Engineer: A tryptophan on a loop of mouse Ephrin-B3 marks the site for this nanobody, in the target's receptor-binding domain.

The target sequence is: LSLEPVYWNSANKRFQAEGGYVLYPQIGDRLDLLCPRARPPGPHSSPSYEFYKLYLVEGAQGRRCEAPPAPNLLLTCDRPDLDLRFTIKFQEYSPNLWGHEFRSHHDYYIIATSDGTREGLESLQGGVCLTRGMKVLLRV

The starting nanobody is: QLQLVESGGGLVQAGGSMRLSCAASGSIINYAMGWHRQAPGKQRELVAAIYDDGTKYDDSVKGRFTISRDNTKNTVYLQMNSLKVEDTAVYYCARFNPFDSDDTYWGQGTQVTVSS

This is the structural model for those sequences.
């Protein structure tokens, strides 16, 4: 089963929802993460692009908006001209080397710790996670 | 459709060296890349893999083979030194998603033959 996709941009009001952005994946579900996409300027717009790196972290780290020094990088949003996305399958077992295995009854977060600028892209703490609540709780 | 194209295989004398390349038609950033091999009548086995800052090697090739990659060229390499007849196999490049085991692509393979 595919969960609702996560559109990672500051205009996505789901990040401001009361109680936060919470998903309840079951083992076997898939989740798509989608980067922002720059649009050509129109007569009424001055479109901007938001630069992010998205990290998968454990519950306590997500609550503090902190990624560890060698973080699980899921997606880099640094190409305004491209439709960038990444798929996570919530697998309890993975046959892949370095395959990530999700534990049932366990909390994870996806966080963006950049400030949205290219210059801040490499930050591992704070950023829009803290200032705009741009994090997603994955309650497996 | 992601495509992986291996090159660099061929015939080599035991003790020699060979470098394999695998060019991807798309990004390899955030993915693990690996080289596997399959000798006639045997199962495909992992030879070397690289993910982020880490590498892993089968015990039979440690110290002789080196995996590396160039993310700007979407290419992964296998440098094979001190080759043995036992290294004779078809070598396959793979890209796999650590977060989705179904998101795996294989190349068509390149033959490596080590003669004594």
């Amino acid at each position: 089963l595919s969960l609702e996709p996560v559109y990672w941009n500051s205009a996505n009001k789901r990040f401001q929802a009361e109680g936060g952005y919470v998903l309840y994946p079951q083992i076997g579900d898939r989740l798509d993460l989608l980067c922002p996409r720059a649009r050509p300027p129109g007569p009424h717009s001055s479109p901007s692009y938001e630069f992010y790196k998205l990290y998968l972290v454990e519950g306590a780290q997500g609550r503090r908006c902190e990624a560890p020094p060698a973080p699980n990088l899921l997606l880099t949003c640094d190409r305004p001209d491209l439709d960038l996305r990444f798929t996570i399958k919530f697998q309890e077992y993975s046959p892949n080397l370095w395959g990530h295995e999700f534990r049932s009854h366990h909390d994870y977060y996806i966080i963006a710790t950049s400030d949205g600028t290219r210059e801040g892209l490499e930050s591992l703490q704070g950023g829009v996670c803290l200032t705009r609540g741009m994090k997603v709780l994955l309650r497996v | 459709q992601l495509q992986l194209v291996e090159s660099g295989g061929g015939l080599v004398q035991a003790g020699g060296s060979m470098r394999l390349s695998c060019a991807a038609s798309g990004s390899i950033i955030n993915y693990a890349m690996g080289w596997h091999r399959q000798a006639p009548g045997k199962q495909r086995e992992l030879v070397a893999a690289i993910y982020d800052d880490g590498t892993k090697y089968d015990d039979s090739v440690k110290g002789r083979f080196t995996i590396s990659r160039d993310n700007t060229k979407n290419t992964v390499y296998l440098q094979m030194n001190s080759l043995k007849v036992e290294d004779t196999a078809v070598y396959y490049c793979a890209r796999f998603n650590p977060f989705d085991s179904d998101d795996t692509y294989w190349g068509q393979g390149t033959q490596v033959t080590v003669s004594s």

Analyst: All structures and binding effects here are predicted by computation, not measured. Numbering runs sequentially along each chain, without an antibody scheme. That tryptophan, target W98, lies against the binder's CDR2. CDR1 meets target L73, L74 and F86, while CDR3 sets F99 among largely hydrophobic side chains and pairs its aspartates with target R30 and K89. Each step is compared with the reference, the best design so far.

Engineer: Is predicted binding preserved, improved, or reduced following S101P?

Analyst: Reduced. In CDR3, S101 hydrogen-bonds to target Q91 through both backbone and side chain, and rests on target P95. The proline variant has no reliable placement. Proline lacks a hydroxyl and a backbone NH and restricts the loop, any of which could be responsible.

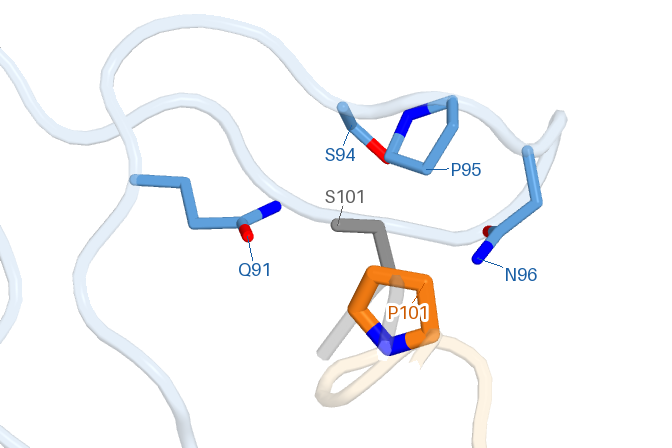
S101P is shown with the old side chain in gray, the new one in orange, and target Q91, S94, P95 and N96 in blue. Each close-up shows one of several predicted models, with close polar atoms joined by dashes; the text follows the consensus of the predictions, so the two can differ.

Engineer: Does F99M render the binder less effective in the predictions?

Analyst: Yes, less effective. F99 in CDR3 nestles among target L56, N72, L74, F86, I88, H100 and F102, and its backbone bonds to that of target K89. With methionine, the binding arrangement is uncertain. In this background, a flexible chain may anchor the loop less well than a ring.

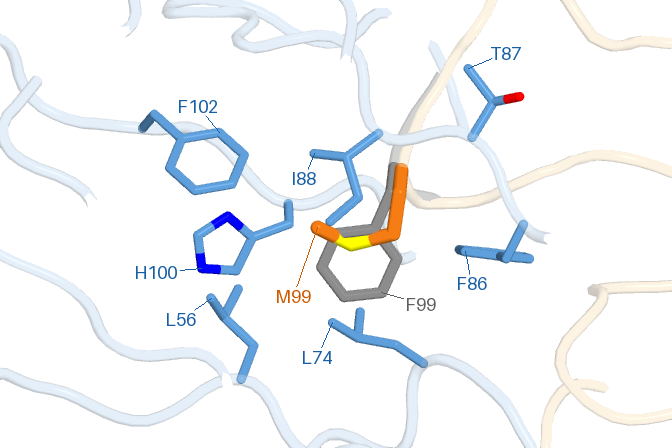
F99M is shown with target residues including L56, L74, F86 and I88.

Engineer: Summarise the expected binding consequence of T55I.

Analyst: Essentially unaltered binding. Either residue at this CDR2 position only grazes target W98, so the extra hydrophobicity seems to have little to act on. Binder P98 gains contact with that tryptophan, and binder F99 loses target F102. The mutation is not kept.

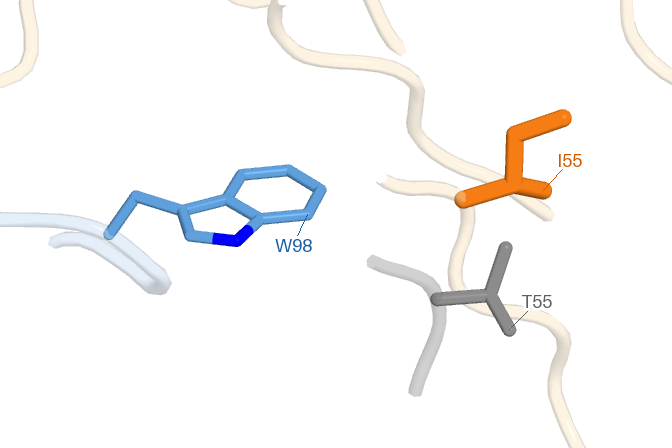
T55I is shown with target W98.

Engineer: Is the effect of D100N on computed affinity positive, negative, or null?

Analyst: Negative. D100 in CDR3 forms a salt bridge with target R30 and lies against target K89. Asparagine keeps the packing but loses the bridge, suggesting that the charge matters. Despite some new contacts elsewhere, binder N97 also loses its hydrogen bonds to target T87 and N96, and binder Y31 leaves target F86.

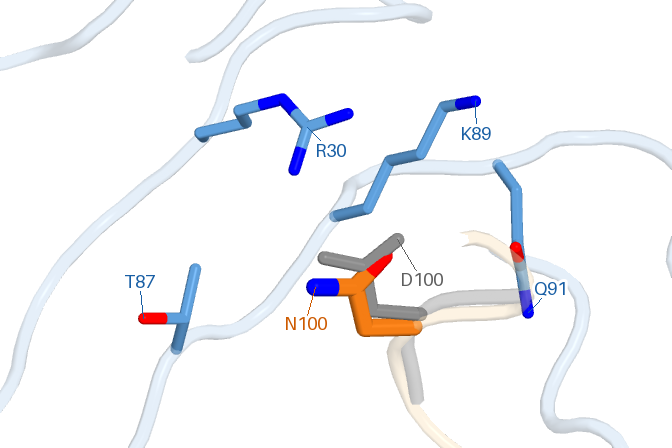
D100N is shown with target R30, T87, K89 and Q91.

Engineer: Is modelled binding preserved, improved, or reduced following A32D+A49H+F99S?

Analyst: Greatly reduced, with no dependable pose. In the reference, A32 in CDR1 brushes target W98 and A49 in CDR2 sits against it. Larger polar residues may crowd that ring, while serine strips CDR3 of F99's hydrophobic bulk. The blame cannot be divided among the mutations.

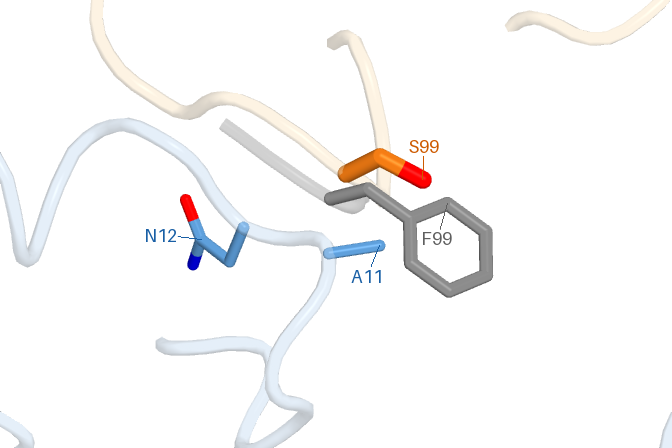
F99S is shown with target A11 and N12, with the old binder laid onto the new pose.

Engineer: Is G54W predicted to make the binder less effective?

Analyst: No, about equally effective. G54 in CDR2 hardly reaches target W98, whereas tryptophan packs against it. Contacts also appear elsewhere, including a hydrogen bond from binder N30 to the backbone of target L74. These additions bring no clear benefit, so the starting design remains the reference.

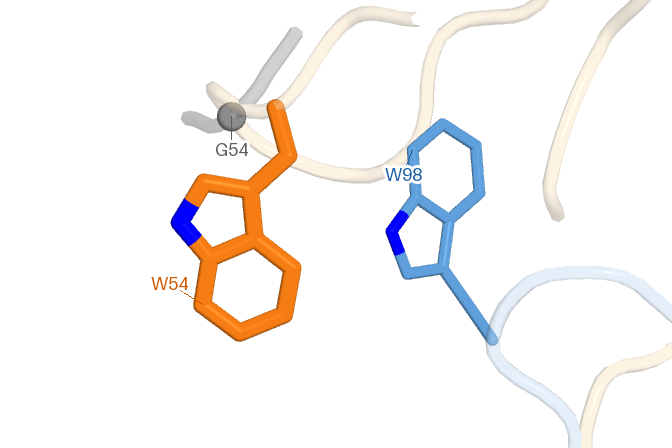
G54W is shown with target W98.

Engineer: Summarise the computed consequence of G54R.

Analyst: Enhanced binding is predicted, and G54R enters the reference. Arginine lies against target W98, which glycine only skims, while binder F99 loses target F102. A long, positively charged side chain can interact favorably with an aromatic ring. That may be the advantage, though packing alone does not explain why arginine helps and tryptophan does not.

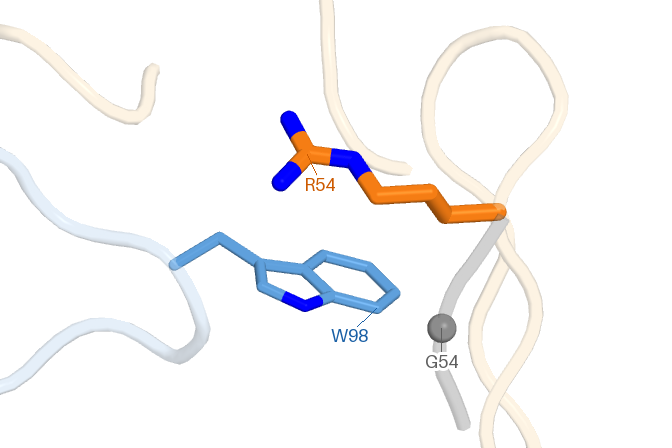
G54R is shown with target W98.

Engineer: Is the effect of S101H on predicted affinity positive, negative, or null?

Analyst: Strongly negative. Serine's bonds to target Q91 and contact with target P95 give way to a complex that cannot be placed with confidence. The larger ring may be hard to accommodate in this particular reference, but there are no reliable new contacts to show why.

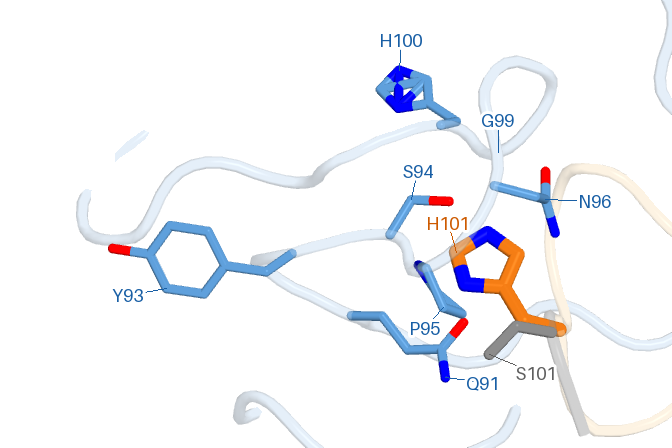
S101H is shown with target residues including Q91, Y93, P95 and N96.

Engineer: Is expected binding preserved, improved, or reduced following N97T?

Analyst: Sharply reduced. N97 in CDR3 rests on target F86, and hydrogen-bonds through its side chain to the backbone of target T87 and through its own backbone to target N96. Threonine yields no trustworthy pose. Being shorter and branched, it probably cannot reproduce the amide's reach.

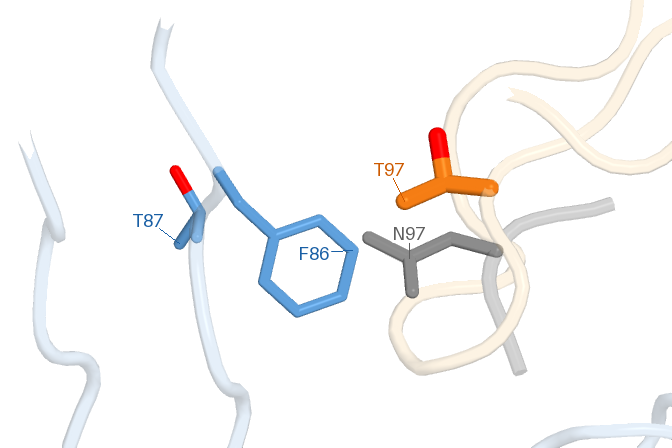
N97T is shown with target F86 and T87.

Engineer: Does N30L+P98I+F99S render the modelled binder less effective?

Analyst: Yes, far less effective, and its position is unresolved. In the reference, N30 in CDR1 touches target L74, L75 and F86 and bonds to the backbone of target T76. Binder P98 and F99 pair their backbones with target H100 and K89. Losing an amide, proline's rigidity or the aromatic ring could each hurt. F99S again accompanies a large loss, but is not isolated.

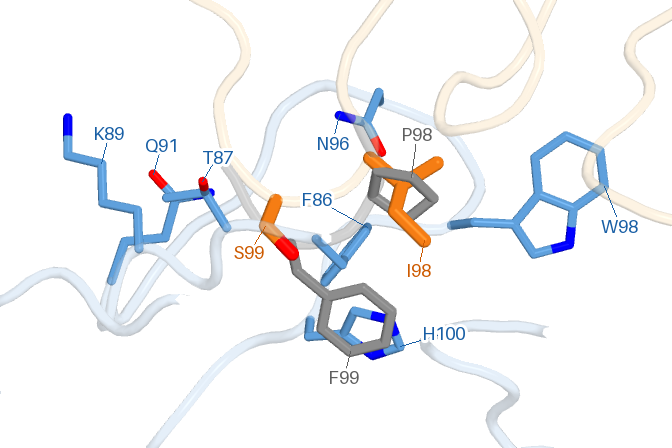
F99S and P98I are shown with target residues including F86, K89, W98 and H100.

Engineer: Summarise the predicted binding consequence of K56F+S101H+T104Y.

Analyst: Enhanced binding, and all three mutations join the reference. In CDR2, F56 covers target L97 and W98 as lysine does, perhaps with a better hydrophobic match. In CDR3, H101 keeps the backbone bond to target Q91 and the contact with target P95, and adds hydrogen bonds to target K89 and N96. Binder Y104 lies against target N96, which threonine scarcely reaches. Nearby, binder P98 gains a bond to target Q91, while binder N97 loses its bond to target N96. S101H alone is very unfavorable, so its effect appears to depend on its partners, and no single mutation can take the credit.

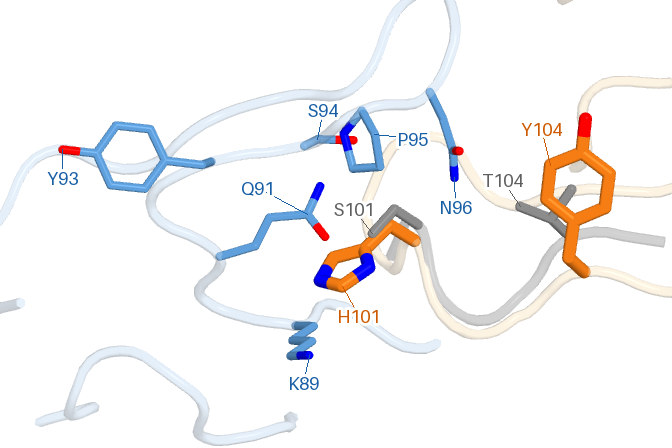
S101H and T104Y are shown with target residues including K89, Q91, P95 and N96.

Engineer: Is the effect of T55I+F99M+Y104H on computed affinity positive, negative, or null?

Analyst: Roughly null, so the reference stands. Binder position 55 still only grazes target W98. M99 retains phenylalanine's contacts and adds target F102, while H104 loses hold of target N96. Elsewhere, binder R54 gains a bond to the backbone of target P71, and CDR1 leaves target F86. Methionine seems tolerable in this setting, unlike in the starting design, although gains and losses may be cancelling.

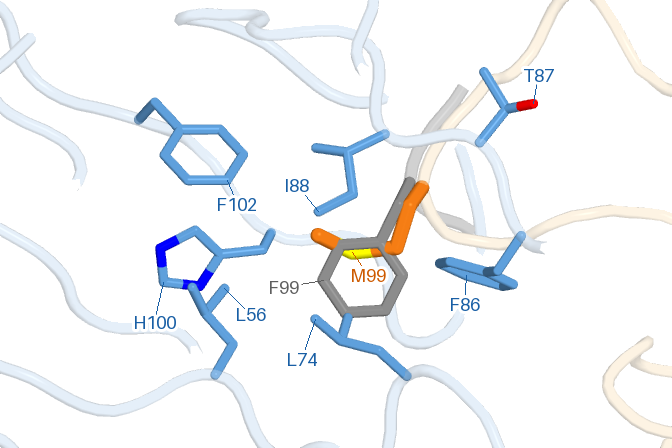
F99M is shown with target residues including L74, F86, I88 and F102.

Engineer: Is predicted binding preserved, improved, or reduced following N30A+T55L+N97V?

Analyst: Heavily reduced, without a credible pose. Binder N30 and N97 both touch target F86 and bond to the target backbone, at T76 and T87 respectively. Alanine and valine side chains cannot make such bonds. With binder T55 at the margin, the lost amides are the likelier cause, which fits N97T but remains an inference.

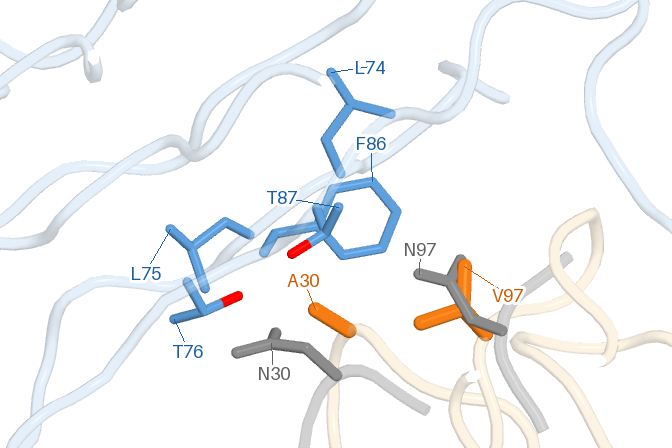
N30A and N97V are shown with target L74, L75, T76, F86 and T87.

Engineer: Is I29S expected to leave the binder less effective?

Analyst: No, slightly more effective, and it is carried forward. I29 in CDR1 only brushes target R79 and L82, and serine makes no consistent contact. A small polar residue may suit this edge position, but the contacts do not explain the gain.

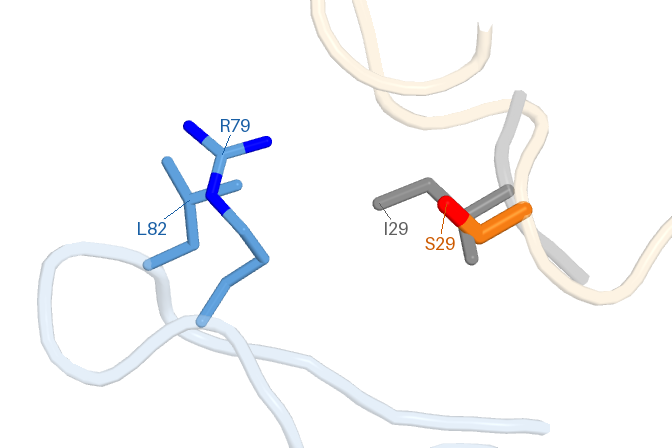
I29S is shown with target R79 and L82.

Engineer: Summarise the modelled binding consequence of Y104D.

Analyst: Reduced binding. Tyrosine in CDR3 rests against target N96, which aspartate hardly reaches. Among other shifts, binder H101 loses its bond to target K89, and binder N30 trades its bond to target T76 for one to target L74. The ring may help seat the loop, though its contact also disappears in the neutral step containing Y104H, so the added charge could matter too.

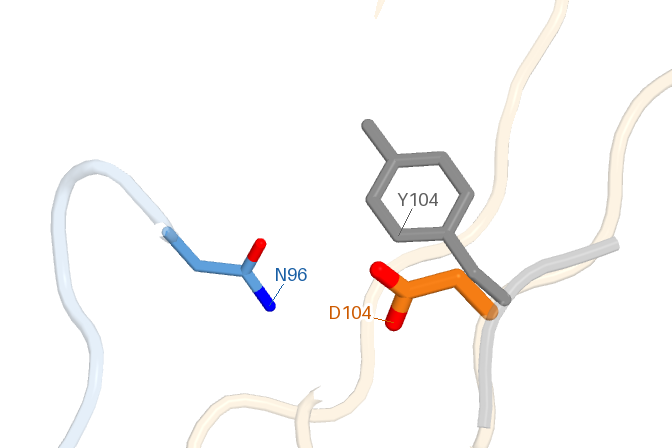
Y104D is shown with target N96.

Engineer: Is the effect of F99W on predicted affinity positive, negative, or null?

Analyst: About null, and it is not kept. Tryptophan preserves phenylalanine's contacts, reaches target L56 and F102, and bonds to the backbone of target L73. Meanwhile, binder H101 loses its bond to target K89. The pocket appears to accept a larger ring without rewarding it.

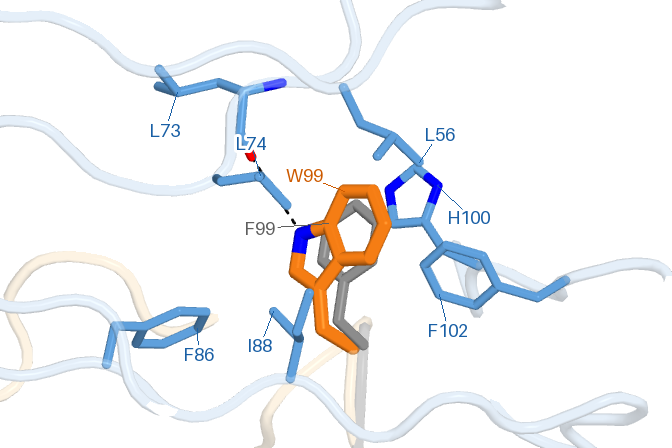
F99W is shown with target residues including L56, L73, F86 and F102.

Engineer: Which design comes out best overall?

Analyst: The one carrying I29S+G54R+K56F+S101H+T104Y. It is predicted to bind far better than the start, with moderate confidence in the modelled interface.

Its sequence is: QLQLVESGGGLVQAGGSMRLSCAASGSISNYAMGWHRQAPGKQRELVAAIYDDRTFYDDSVKGRFTISRDNTKNTVYLQMNSLKVEDTAVYYCARFNPFDHDDYYWGQGTQVTVSS

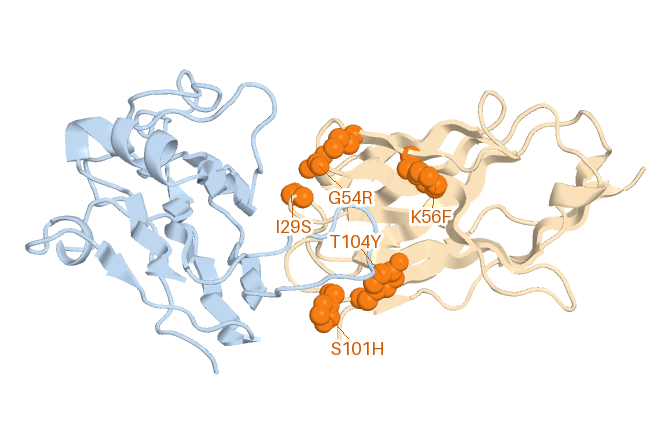
The whole final complex is shown with the target in pale blue, the binder in pale orange, and side chains that differ from the start as orange spheres.

Engineer: What does this target want from a binder?

Analyst: The predictions favor a CDR3 that combines hydrophobic packing with well-placed polar groups. That means an aromatic residue at binder position 99 against target L74, F86 and I88, with methionine tolerated only in one combination. It also means asparagine at 97 to reach the target backbone, and aspartate at 100 facing target R30. Binder D102 pairs with target R30 and K89, and binder N30 and P98 bond to the target backbone, though no step isolates their value.

Around target L97 and W98, the predictions favor arginine at binder position 54, and phenylalanine at 56 as part of a set with histidine at 101 and tyrosine at 104. Serine at 29 adds a little. They disfavor neutralising binder D100, threonine at 97, aspartate at 104, proline or an unaccompanied histidine at 101, and combinations that put serine at 99. Extra contact alone is not enough, as tryptophan at 54 or 99 leaves predicted binding about where it is.